The target is the bacterial chaperone NapD: MAIAGLLVHTLEEHLEDVEKQIKGMPEMTTYGKHQDQYVVVVAEAPSDQMEERVDHIKELEGVLTIYTTYVTIEDEI

The starting binder is a nanobody, numbered sequentially along its chain: QVQLQESGGGLVMTGGSLRLSCAVSGRTFSLSNYAWFRQAPGKEREFVSGMEVLGGNTYSADSVKDRFTISRDKTKNTVYLQMNSLKPEDTAVYYCAAGRFGLGFLLGEPEGYNYWGQGTQVTVSS

Every structure and outcome below was computed, and none rests on a binding measurement.

## Mutant 1: E52Q

E52Q, in the binder's CDR2, left predicted affinity about the same. The glutamate had only grazed target I66, Y67 and T68. Glutamine packed against Y67 and T68 and hydrogen-bonded to the T68 backbone, while binder L54 also reached T68. These contacts brought no clear gain, so the starting design remained the incumbent.

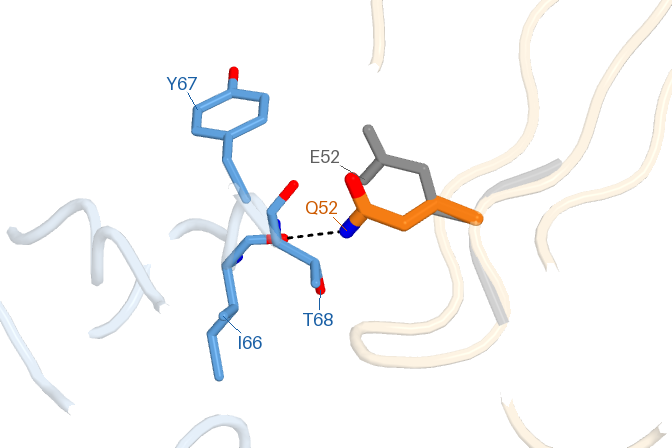
E52Q near target I66, Y67 and T68, with the old side chain gray, the new one orange and target residues blue. Each close-up shows one of several predicted models, with close polar atoms joined by dashes; the text counts only contacts that most of the models share.

## Mutant 2: L31M

The calculation was indifferent to L31M in CDR1. Leucine had rested against target S47, M50, V71 and I73, a largely nonpolar patch. Methionine, also nonpolar but more flexible, kept all but I73 and seemed an adequate substitute. Leucine stayed.

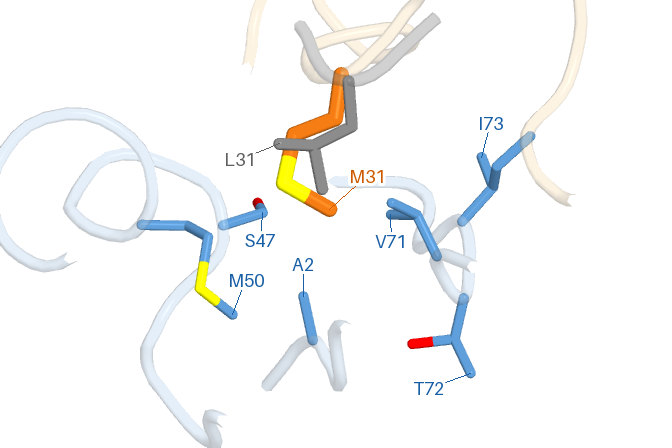
L31M with target S47, M50, V71 and I73.

## Mutant 3: L31S

L31S came out level with the incumbent and was not kept. The small, polar serine gave up leucine's packing and only brushed target V71 and I73. Meanwhile binder R27 formed a salt bridge with target E76, which may have offset the loss.

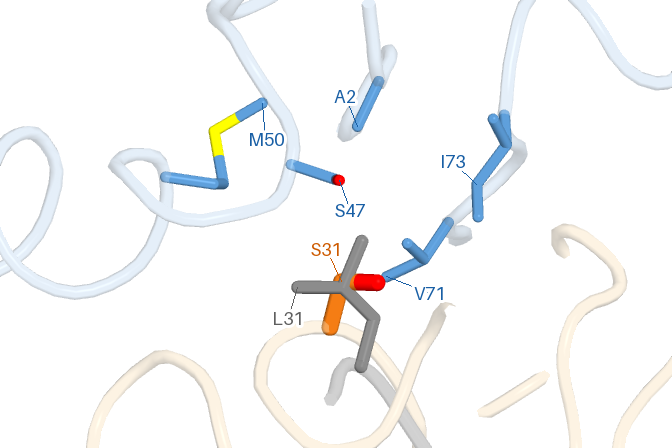
L31S beside target S47, M50, V71 and I73.

## Mutant 4: S32G

S32G, in CDR1, was favored by the calculation and became the incumbent. Neither serine nor glycine touched the target steadily, so contacts do not explain the gain. Glycine permits backbone angles that other residues resist, and it may have let the loop settle more comfortably.

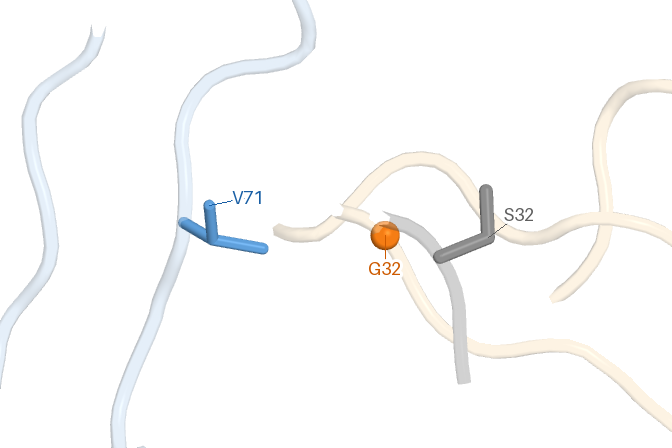
S32G and target V71.

## Mutant 5: F29D

Predicted affinity was lower with F29D in CDR1. Phenylalanine had made no steady contact, whereas aspartate lay against target D48 and close to E76, both negatively charged like itself. The pose shifted, and binder L31 lost its packing on target S47 and M50. Charge repulsion was the likely cause.

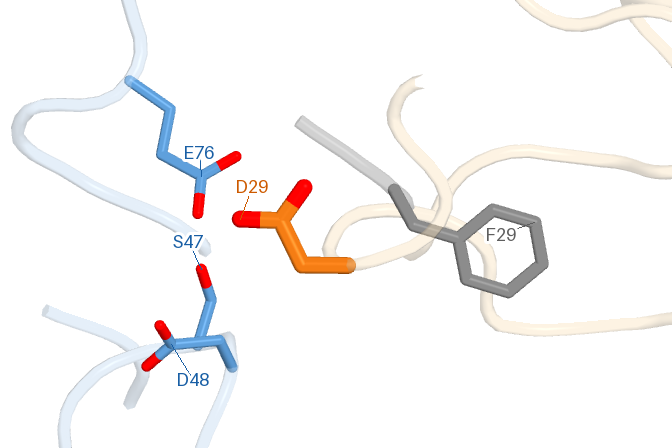
F29D with target S47, D48 and E76.

## Mutant 6: F29M

F29M made no real difference to the prediction. Like phenylalanine, methionine found no lasting target contact. Its tolerance suggested that aspartate had suffered from its charge more than from the missing aromatic ring. The incumbent kept F29.

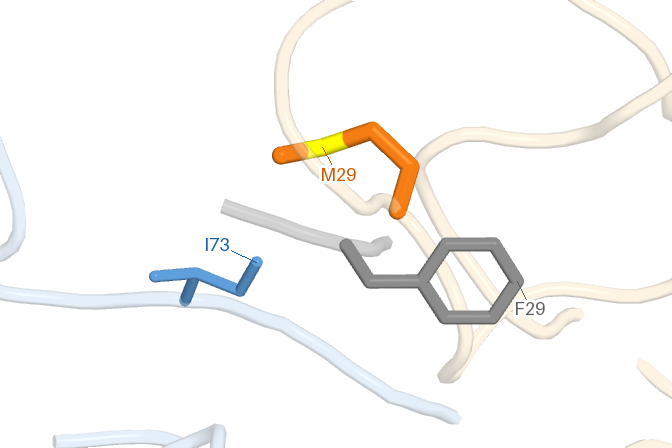
F29M and target I73.

## Mutant 7: N57H

N57H, in CDR2, came out behind in the prediction. Asparagine had hydrogen-bonded to target T65 and the backbone of I66. With histidine, the binder could not be placed reliably, so its new contacts are unknown. The larger ring may have been unable to reproduce the amide's bonding geometry.

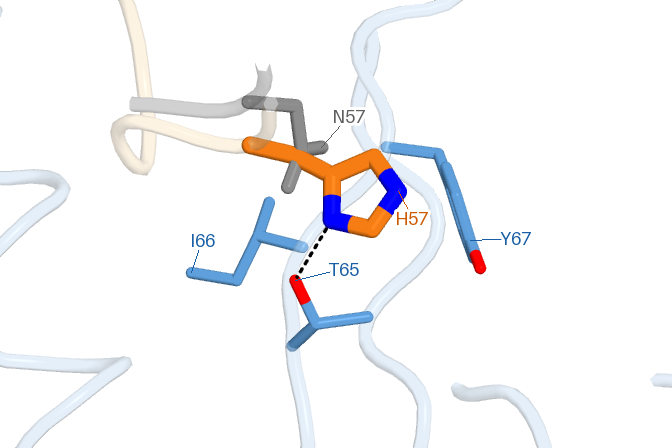
N57H near target T65, I66 and Y67.

## Mutant 8: F101D

With F101D in CDR3, predicted affinity was higher, and this mutant became the incumbent, retaining S32G. Phenylalanine had been only loosely touching target V71 and I73. Aspartate packed along V71, T72 and I73 and hydrogen-bonded to the I73 backbone. A short carboxylate suits an exposed strand backbone, where it can accept a bond from an NH group.

Elsewhere, binder F29 settled on target D48, and binder E52 packed on target T68 and bonded to its backbone, suggesting that the whole binder had seated more closely.

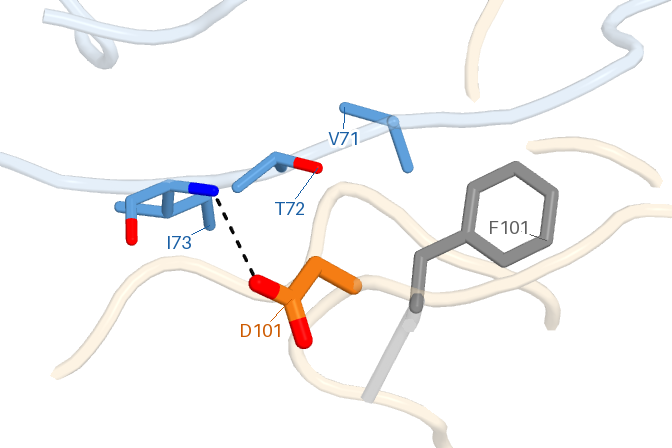
F101D with target V71, T72 and I73, the old binder laid onto the new pose.

## Mutant 9: E52Q

Tried again on this new background, E52Q came out ahead and joined S32G and F101D in the incumbent. Both glutamate and glutamine packed on target T68 and bonded to its backbone; the new contact was binder V53 against target E51. Shedding a charge may have helped once position 52 was held against the strand, which would also fit the neutral result when glutamate sat loosely.

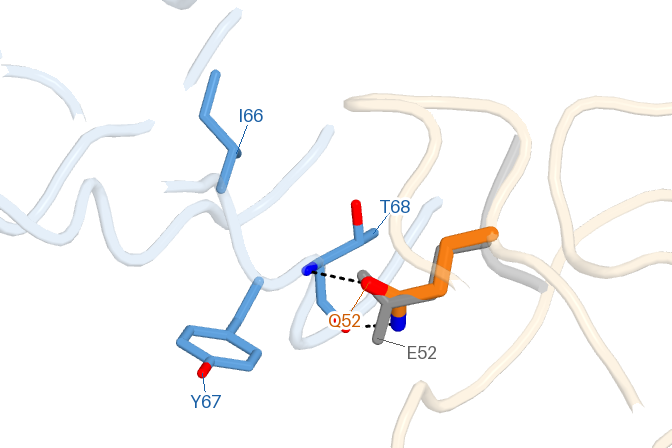
E52Q beside target I66, Y67 and T68.

## Mutant 10: L31Y

The calculation strongly disfavored L31Y. Where leucine had packed on target S47, M50, V71 and I73, tyrosine merely skimmed the last two. Binder T28 gained target I73, but binder F29 lost target S47 and D48, and binder L54 lost target V71. Since methionine and serine had been tolerated, albeit on the starting design, the ring's bulk was the likelier problem than lost packing alone.

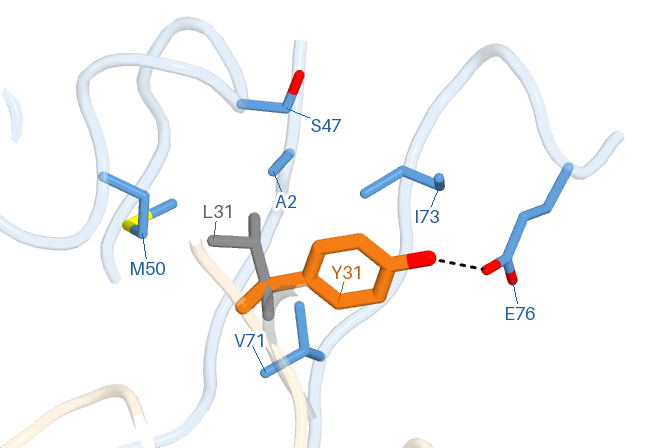
L31Y among target S47, M50, V71, I73 and E76.

## Mutant 11: G56L

G56L, in CDR2, fell far behind the incumbent in the prediction. Glycine had barely reached target K58, while leucine packed on target V54 and I66. Binder S30 gained a hydrogen bond to target E51, and binder V53 met target T68. However, binder Q52 traded its packing on T68 for another hydrogen bond, and binder F29 left target S47 and D48. The added side chain may have distorted the loop at a cost its contacts could not repay.

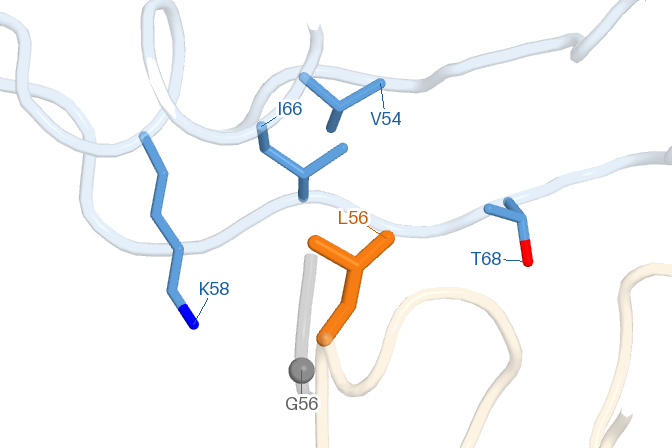
G56L with target V54, K58, I66 and T68.

## Mutant 12: G55A

Predicted affinity was much lower with G55A, also in CDR2. Alanine preserved glycine's backbone hydrogen bond to target K58, and binder Q52 gained a bond to target T68. Yet the neighboring binder L54 lost its backbone bond to T68 and its packing on target V71. Even a methyl group apparently disturbed this turn.

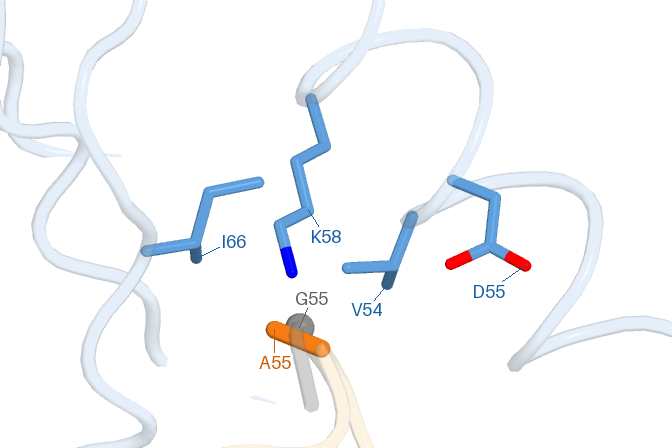
G55A near target V54, D55, K58 and I66.

## Mutant 13: L103N

L103N, in CDR3, was disfavored by the calculation. Leucine had lightly touched target T69 and Y70; asparagine brushed only T69, and binder D101 lost its packing on target V71. Such slight direct contacts explain little, though leucine may have helped position the loop.

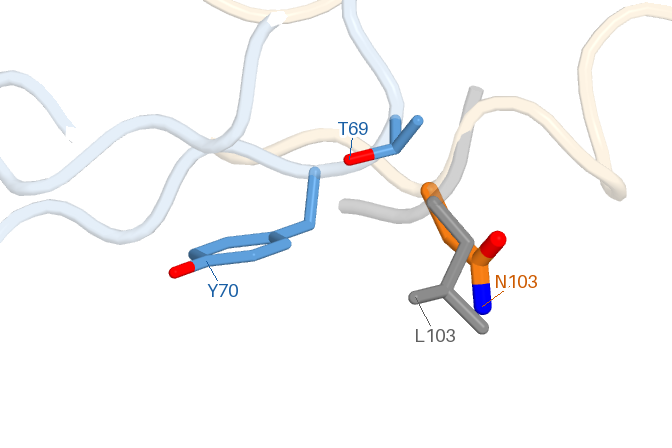
L103N beside target T69 and Y70.

## Mutant 14: G104P

With G104P in CDR3, the mutant came out far behind in the prediction. Glycine had shared a backbone-to-backbone hydrogen bond with target T69. Proline, which has no backbone NH and restricts the chain's angles, lost that bond and only grazed target T68. Binder Q52 stopped packing on T68, and binder F29 on target S47 and D48. Broken pairing with the strand probably unsettled the wider interface.

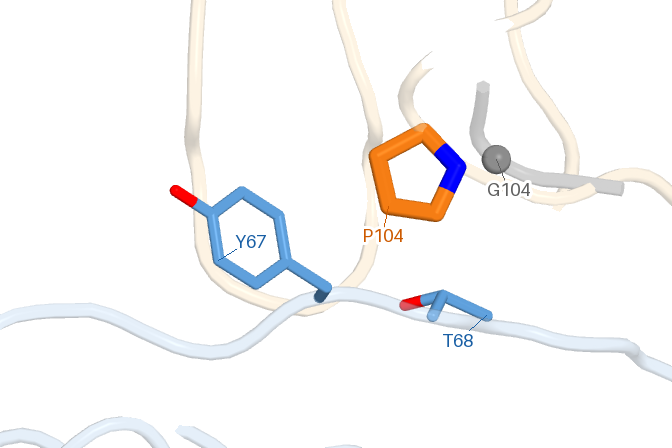
G104P with target Y67 and T68, the old binder laid onto the new pose.

## Mutant 15: R100W

R100W, in CDR3, was heavily disfavored by the calculation. Arginine had packed on target I73, and tryptophan covered both I73 and V71. But binder L54 lost V71, and binder F29 lost target S47 and D48. A larger local footprint seemingly could not replace arginine's flexible reach or positive charge.

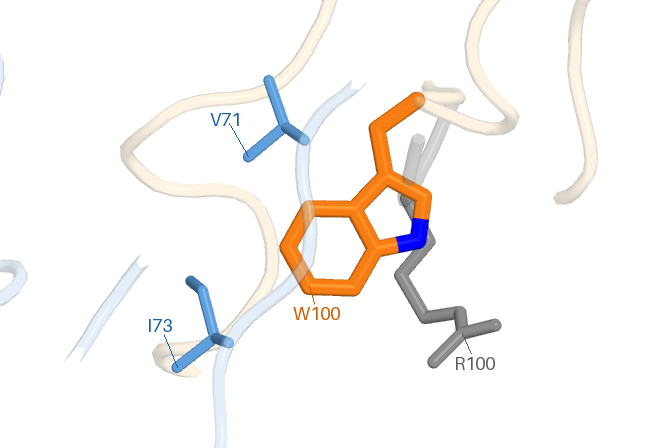
R100W against target V71 and I73, the old binder laid onto the new pose.

## Mutant 16: G56D

G56D lowered predicted affinity, though less than G56L had. Like glycine, aspartate scarcely touched target K58, forming no salt bridge despite their opposite charges, and binder V53 lost target E51. With both a nonpolar and an acidic replacement behind, this position probably depended on glycine's small size or backbone freedom.

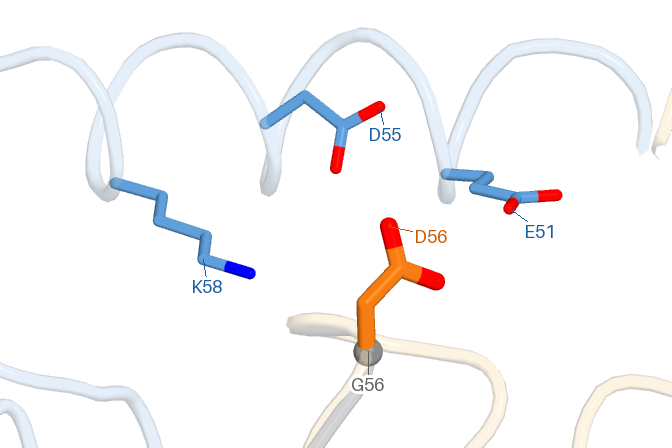
G56D near target E51, D55 and K58.

## Mutant 17: R100L

Predicted affinity dropped sharply with R100L. Leucine made only glancing contact with target V71 and I73, in place of arginine's packing on I73. Binder L54 lost V71, and binder D101 lost both V71 and T72. As with tryptophan, a hydrophobic replacement cost contacts elsewhere. Arginine's charge may suit this acidic target, although it formed no steady salt bridge with it.

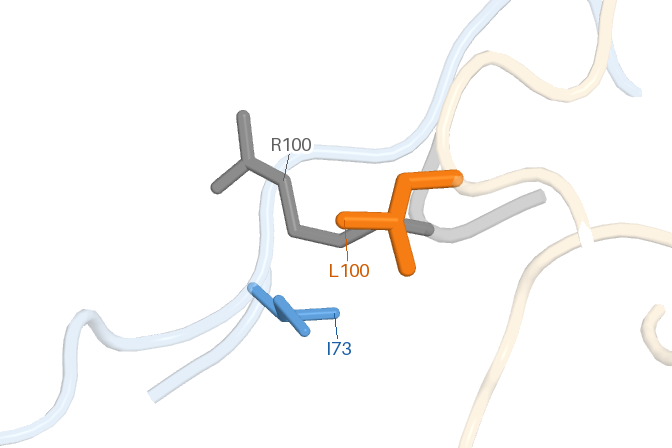
R100L and target I73, the old binder laid onto the new pose.

## Mutant 18: D101F

The reversion D101F finished far behind in the prediction. Aspartate's packing on target V71, T72 and I73 and its bond to the I73 backbone gave way to a faint touch on V71. Binder R100 lost I73, and binder F29 lost target S47 and D48. This mirrored mutant 8 and supported aspartate's role as an anchor.

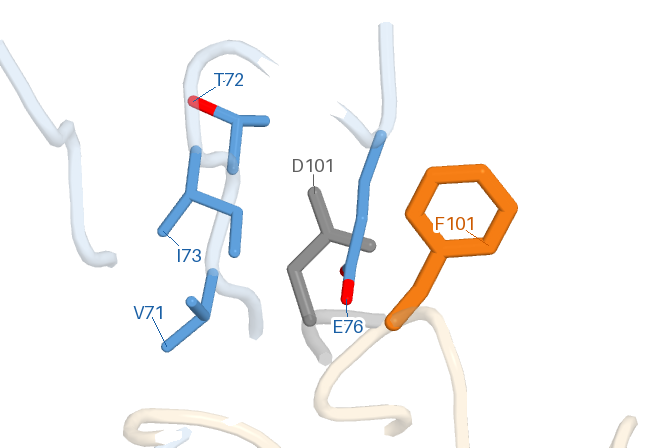
D101F with target V71, T72, I73 and E76.

## Mutant 19: Y59M

Y59M, in CDR2, left the prediction essentially unchanged and was not kept. Tyrosine had just grazed target Y67, and methionine made no steady contact. Binder N57 lost its hydrogen bond to target T65 without evident cost, so that bond alone probably did not explain the N57H result.

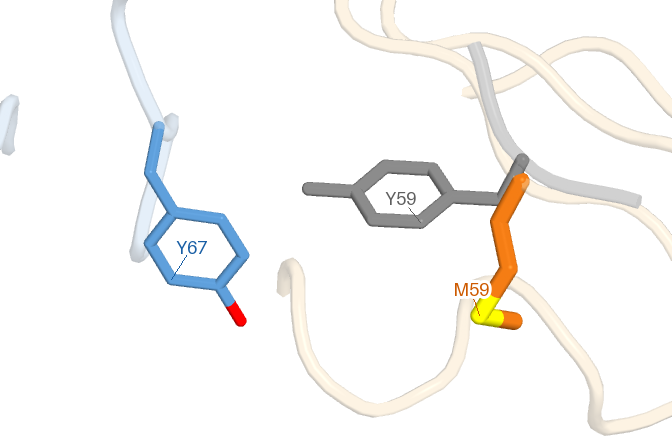
Y59M and target Y67.

## What the predictions favor

The best design was mutant 9, carrying S32G, E52Q and F101D. It came out far ahead of the start in the prediction, with an interface modelled at moderate confidence.

Its sequence was: QVQLQESGGGLVMTGGSLRLSCAVSGRTFSLGNYAWFRQAPGKEREFVSGMQVLGGNTYSADSVKDRFTISRDKTKNTVYLQMNSLKPEDTAVYYCAAGRDGLGFLLGEPEGYNYWGQGTQVTVSS

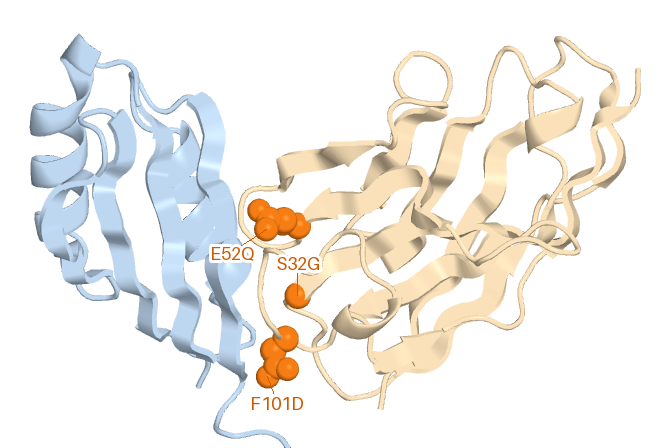
The final complex, with the target pale blue, the binder pale orange and the side chains that differ from the start as orange spheres.

The predictions favored a binder that hydrogen-bonds along the target strand from T65 to I73. In CDR3, binder G102 and G104 paired with the backbones of target V71 and T69, while the short, acidic D101 bonded to the I73 backbone and R100 packed on I73. In CDR2, the neutral amides of binder Q52 and N57 engaged target T68 and T65.

Beside that strand, binder L31 and L54 offered medium-sized nonpolar side chains to target M50 and V71, though position 31 also tolerated serine in the starting design. Binder F29 rested on target S47 and D48. The framework's R72 and K74, never mutated, formed salt bridges with target E51 on the helix. Glycine was preferred at binder positions 32, 55 and 56, probably for loop shape.

The calculation disfavored an acid at binder position 29 near target D48 and E76, aromatic rings at binder positions 31, 57 and 101, hydrophobic replacements for R100, asparagine at 103 and proline at 104. Above all, it favored leaving the backbone room to meet the target, and bulk that added local contacts at the expense of the wider fit was best avoided.